The target, a DUF402 domain-containing protein from Eubacteriales, poses a problem of mixed charge. Acidic side chains lie close to lysines and arginines, with small hydrophobic patches between them, so a binder must pair with both kinds of charge while covering the nonpolar surface.

Target sequence: MSKPILYRKRLIPAECILLKNDEILHAEEHLIVTRWNTIRPKKELSHGLSAFFLDKGIKISKFYSHTDELICWYCDIITHTFDEKTNTYVMIDLLADVLVYPDGMVKVVDLDELALATEKKLLSEEQLLIALRQLDWLLKTIYSGRFRDLLLYVDRFCPDDRFS

Starting design, a 65-residue minibinder: MRYFIDFENYRDMTLEELIEYRRLRRALKDKDSEDPLSDEEIERRIAALVEAILARIEAERRRRR

All structures are modelled, and every effect comes from a computed assessment of the interface, untested by experiment.

The binder's first helix sets arginines against target Asp110 and Glu113. The following loop runs past target Arg8, Arg10 and Trp36, and the second helix offers acids to target Lys42 and Lys43. Each mutant changes the binder and is compared with the incumbent, the best design so far.

The loop changes D30W, K31L and D35Y reduce predicted binding. Trp30 packs against target Arg10 but gives up the aspartate's salt bridges to it and Arg8. Leu31 adds target Phe63 to its packing but loses the bridge to Asp22, while Tyr35 keeps a backbone hydrogen bond. The new packing apparently fails to repay the lost charge pairs.

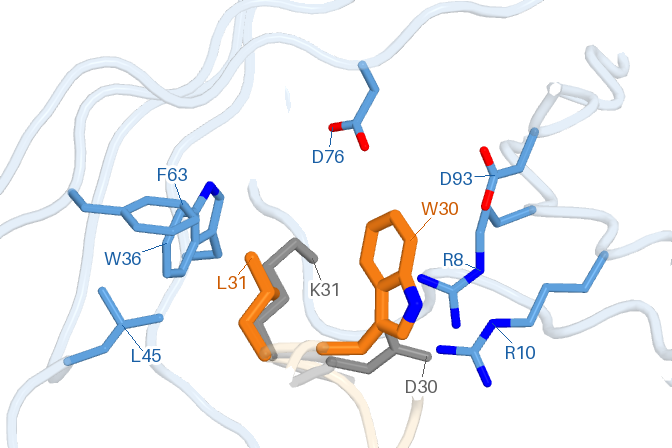
K31L and D30W near target Arg8, Arg10, Trp36 and Phe63, with old side chains gray, new ones orange and target residues blue. Dashes in these pictures mark polar contacts in a single prediction; only those that persist from model to model count as bonds in the text.

R22I, A27E and K29Y, in the first helix, are predicted to diminish binding sharply. The mutant cannot be placed reliably, so its contacts are unknown. Losing Arg22 is a plausible cause, since isoleucine can replace neither its salt bridge to target Glu113 nor its hydrogen bond to the Ile12 backbone.

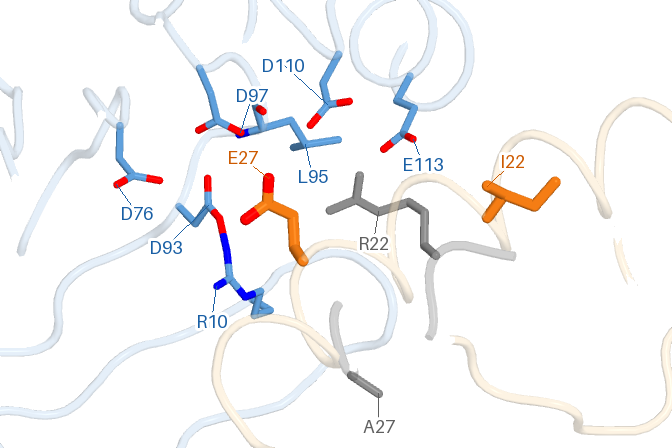
R22I and A27E, laid onto the incumbent's pose, near target Arg10, Leu95, Asp110 and Glu113.

With Y21R and D30E, predicted binding is reduced. Arg21 gains salt bridges to target Asp112 and Glu113, and Glu30 still pairs with target Arg8 and Arg10. However, position 30 loses its backbone bond to target Lys42, and binder Arg11 and Arg26 each lose a bridge, which may cancel the gains.

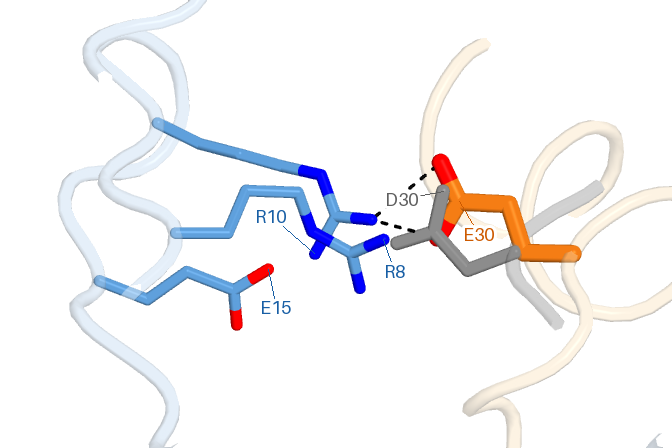
D30E beside target Arg8, Arg10 and Glu15.

Pairing R11H with D32V reduces predicted binding. Both loop positions surrender salt bridges, Arg11 to target Glu119 and Asp32 to target Arg8. The shorter, mostly neutral histidine only grazes the surface, and the valine's packing on target Ile17 and Ile39 seems insufficient compensation.

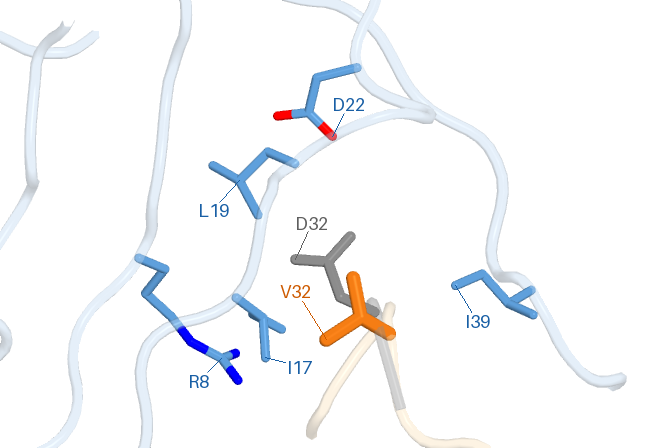
D32V among target Arg8, Ile17, Leu19 and Ile39.

L15E, E34Q and D39E improve predicted binding, and this mutant becomes the incumbent. In the second helix, the longer Glu39 drops a bridge to target Arg40 but keeps the one to Lys42, packs along Lys42 and Lys43, and bonds to the Lys43 backbone. In the first helix, Glu15 settles against target Leu122. Gln34 still touches target Ile39 but loses the bridge to Lys20. Closer packing may explain the gain, though no change is isolated.

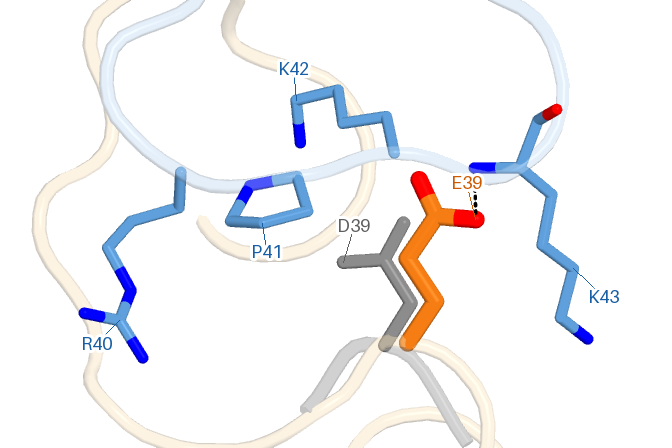
D39E beside target Arg40, Lys42 and Lys43.

Under R25E and K31Y, predicted binding is reduced. Glu25 puts negative charge where arginine bridged target Asp110 and Glu113, and holds no lasting contact. Tyr31 stays on target Trp36 and hydrogen-bonds to Asp22 and Lys59, so the charge reversal looks the likelier cause.

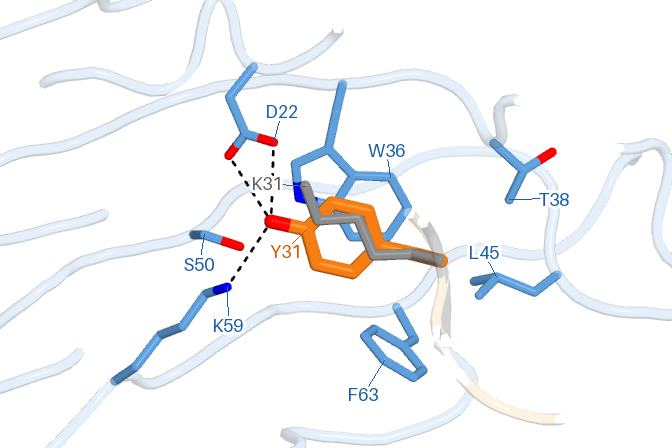
K31Y near target Asp22, Trp36 and Lys59.

M13A with E39D is predicted to diminish binding. Ala13 lacks the methionine's packing on target Leu116 and its backbone bond to Lys120. Asp39 keeps the glutamate's contacts and regains target Arg40, but the binder shifts and its Arg11 leaves target Glu119. The damage may therefore lie mainly in the loop before the first helix.

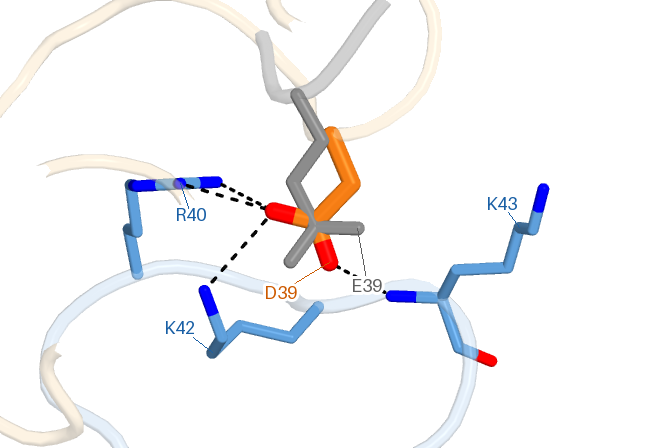
E39D beside target Arg40, Lys42 and Lys43.

Predicted binding is reduced by R11N and D35Y. Tyr35 preserves the backbone bond to target Arg40, whereas the short, uncharged Asn11 cannot bridge to target Glu119. That bridge is the clearest loss.

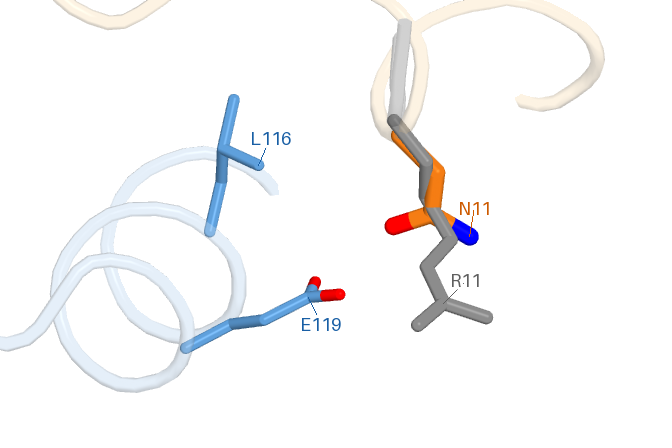
R11N near target Leu116 and Glu119.

R22F, R26Y and K31E greatly reduce predicted binding. Both rings pack around target Ile12 and Glu113, but the arginines' bridges to Glu113, Asp97 and Asp110 disappear. Glu31 swaps target Asp22 for Lys59 and loses its backbone pairing with Ile39. Aromatic packing appears to be a poor substitute for positive charge over this acidic cluster.

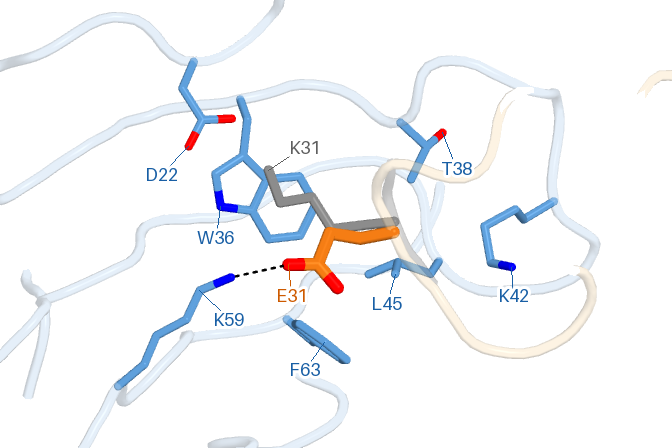
K31E near target Asp22, Trp36 and Lys59.

Y10H, E15Q and R25K leave predicted binding essentially unchanged, and the incumbent stays. His10 still rests on target Asp112, Gln15 on target Leu122, and Lys25 retains both of the arginine's salt bridges. This suggests that position 15 needs no charge and that either basic residue can serve at 25.

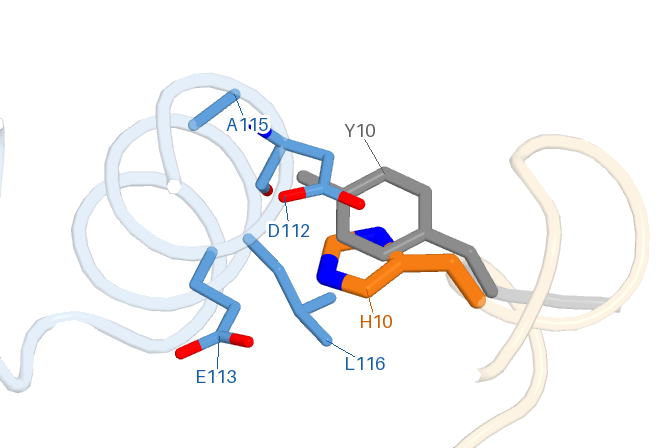
Y10H near target Asp112, Glu113 and Leu116.

L18F and K29R, both in the first helix, are predicted to boost binding and are carried forward. Leucine reached only target Leu116 and Ala117, whereas the broader phenylalanine also covers Ile12, Glu113, Lys120 and Leu122. Arg29 turns a glancing contact into a salt bridge with target Asp110. Both additions suit their surroundings, and either could contribute.

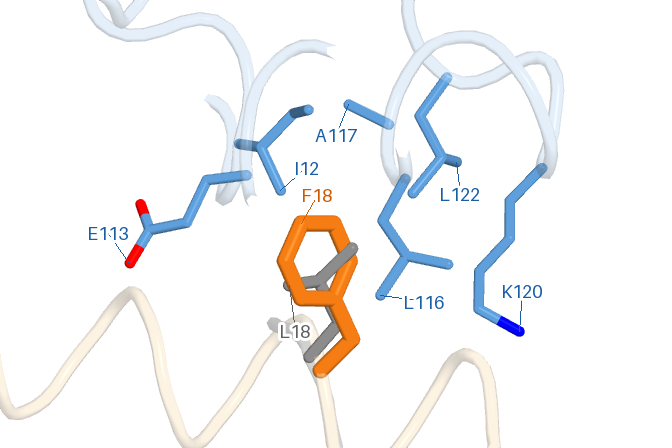
L18F among target Ile12, Leu116, Ala117 and Leu122.

With S33M and E39Q, predicted binding is reduced. Loop residue 33 remains peripheral, while neutral Gln39 holds target Lys43 but releases Lys42. Binder Arg25 also loses target Asp110. The result is consistent with a preference for an acid at 39.

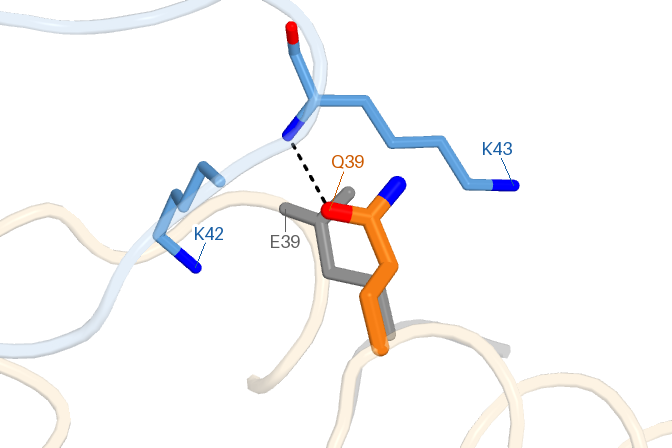
E39Q beside target Lys42 and Lys43.

S33Y and D35E leave predicted binding about the same and are not retained. Tyr33 merely brushes the target, as serine did, and Glu35 bonds to target Arg40 only through backbone. Neither side chain finds a substantial partner.

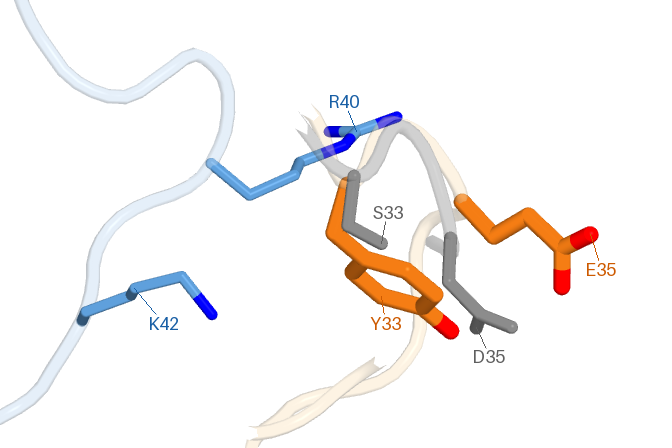
S33Y and D35E near target Arg40 and Lys42.

For K31Y with P36E, predicted binding is practically unchanged, and the incumbent stands. Tyr31 replaces the salt bridge to target Asp22 with a hydrogen bond, bonds to Lys59 and packs on Trp36 and Phe63. Glu36 keeps the proline's backbone bond to target Arg40. Tolerance of tyrosine here points further to R25E as the earlier liability.

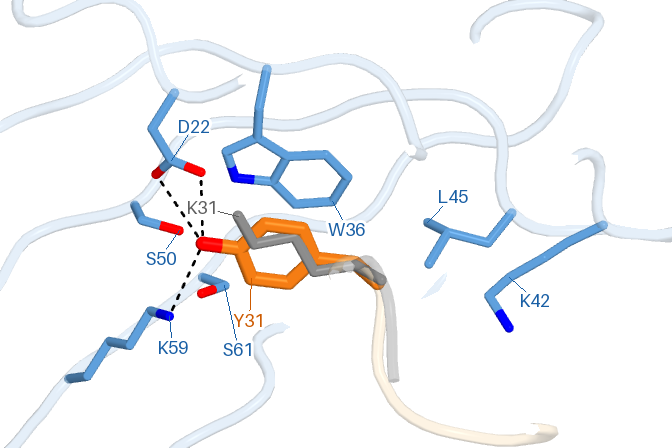
K31Y near target Asp22, Trp36 and Lys59.

E15L and F18L, which restore two starting residues, are predicted to diminish binding severely. Leu15 still packs on target Leu122 and adds Lys120, but Leu18 retains only target Leu116 from the ring's broad footprint. Uncovering that patch probably accounts for much of the drop.

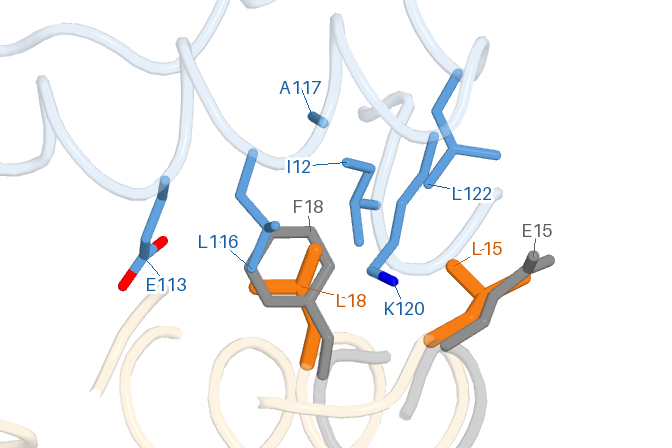
F18L and E15L near target Ile12, Leu116, Lys120 and Leu122.

Y10V with D35E improves predicted binding, giving a new incumbent. Val10 touches only target Asp112, where tyrosine also reached Glu113 and Leu116, and position 35 stays marginal. Binder Arg22 no longer crowds target Arg10, which may ease repulsion, but the contacts do not clearly explain the gain.

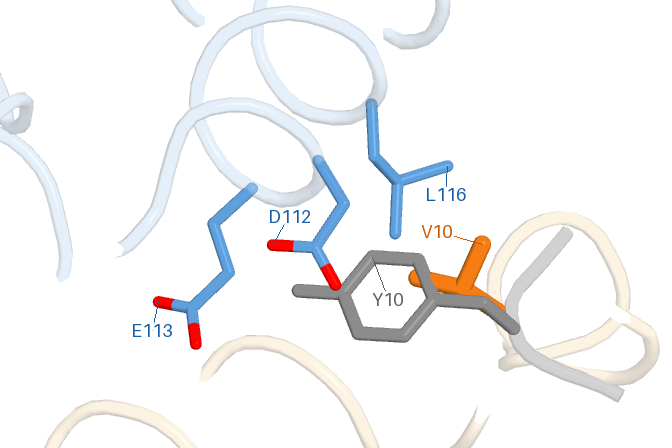
Y10V near target Asp112, Glu113 and Leu116.

Predicted binding is greatly reduced by E15D and R25P. Pro25 forfeits the bridges to target Asp110 and Glu113 and, lacking an amide hydrogen, may distort the first helix. The binder moves, taking Asp15 from target Leu122 to Lys43.

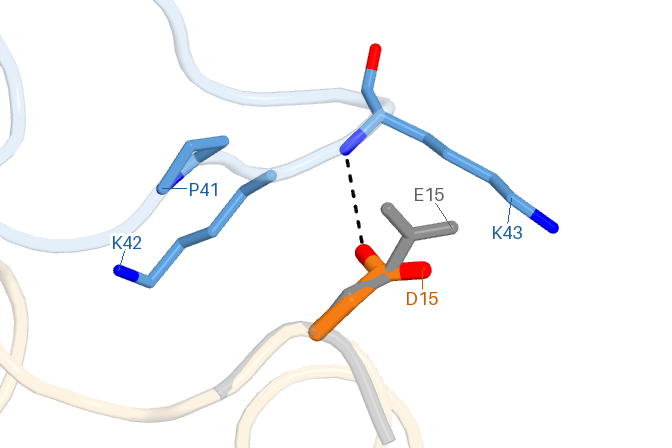
E15D near target Lys42 and Lys43, with the incumbent laid onto the mutant's pose.

R11K and K31F are predicted to diminish binding. Although positive, Lys11 does not bridge to target Glu119, perhaps for lack of reach. Phe31 packs on target Trp36 and Phe63 but, unlike lysine or tyrosine, offers Asp22 no polar partner.

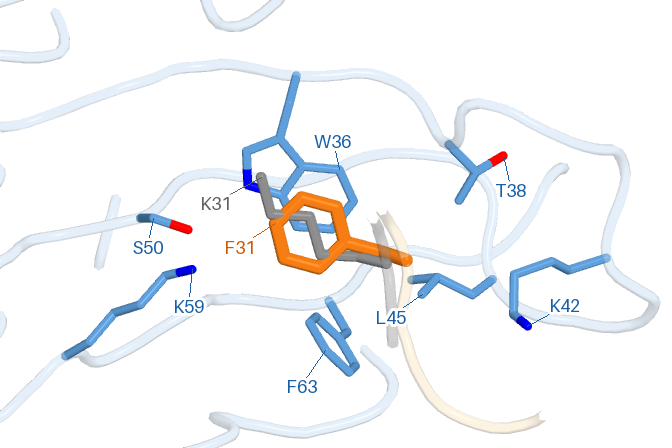
K31F near target Trp36, Lys59 and Phe63.

I5K, F18I and Y21N reduce predicted binding drastically, and the model finds no dependable placement. Binder Ile5 and Tyr21 were at the fringe of the interface, so suspicion falls on position 18, where isoleucine is smaller than phenylalanine and less suited to a helix.

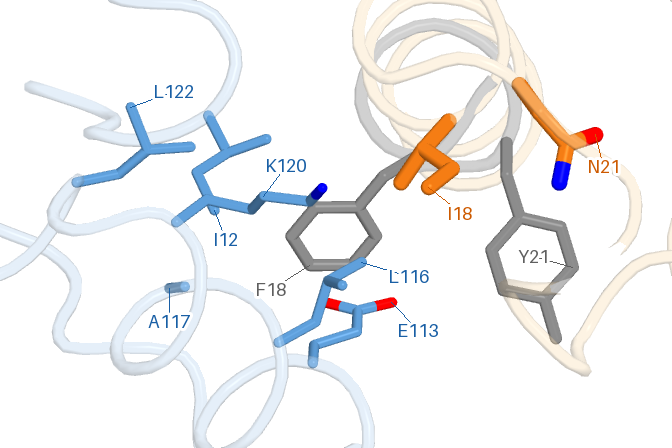
F18I and Y21N near target Ile12, Glu113, Leu116 and Leu122.

The best design carries Y10V, L15E, L18F, K29R, E34Q, D35E and D39E. Its interface is modelled with confidence, and its predicted binding is greatly improved over the start.

Final sequence: MRYFIDFENVRDMTEEEFIEYRRLRRALRDKDSQEPLSEEEIERRIAALVEAILARIEAERRRRR

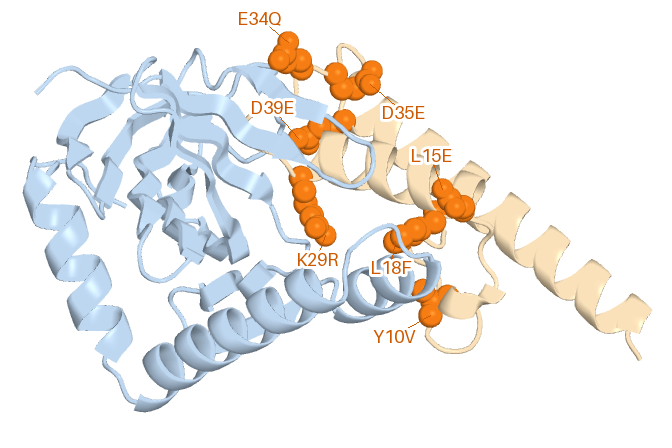
The final complex, with the target pale blue, the binder pale orange and side chains that differ from the start as orange spheres.

Although no change was tested alone, the predictions favor a first helix with phenylalanine at 18, covering target Ile12, Leu116, Ala117 and Leu122, and positive side chains at 22, 25, 26 and 29, facing target Asp97, Asp110 and Glu113. Arginine suits these four positions, with lysine tolerated at 25. Before that helix, they favor binder Arg11 opposite target Glu119 and retention of Met13.

Beyond it, the preferred residues are aspartates at 30 and 32 for target Arg8 and Arg10, lysine or tyrosine at 31 to lie on target Trp36 and bond to Asp22, and an acid at 39, probably glutamate, for target Lys42. Binder positions 10, 33, 35 and 36 appear more permissive. The predictions disfavor smaller aliphatic residues at 18, an acid or proline at 25, and trading established salt bridges for nonpolar bulk.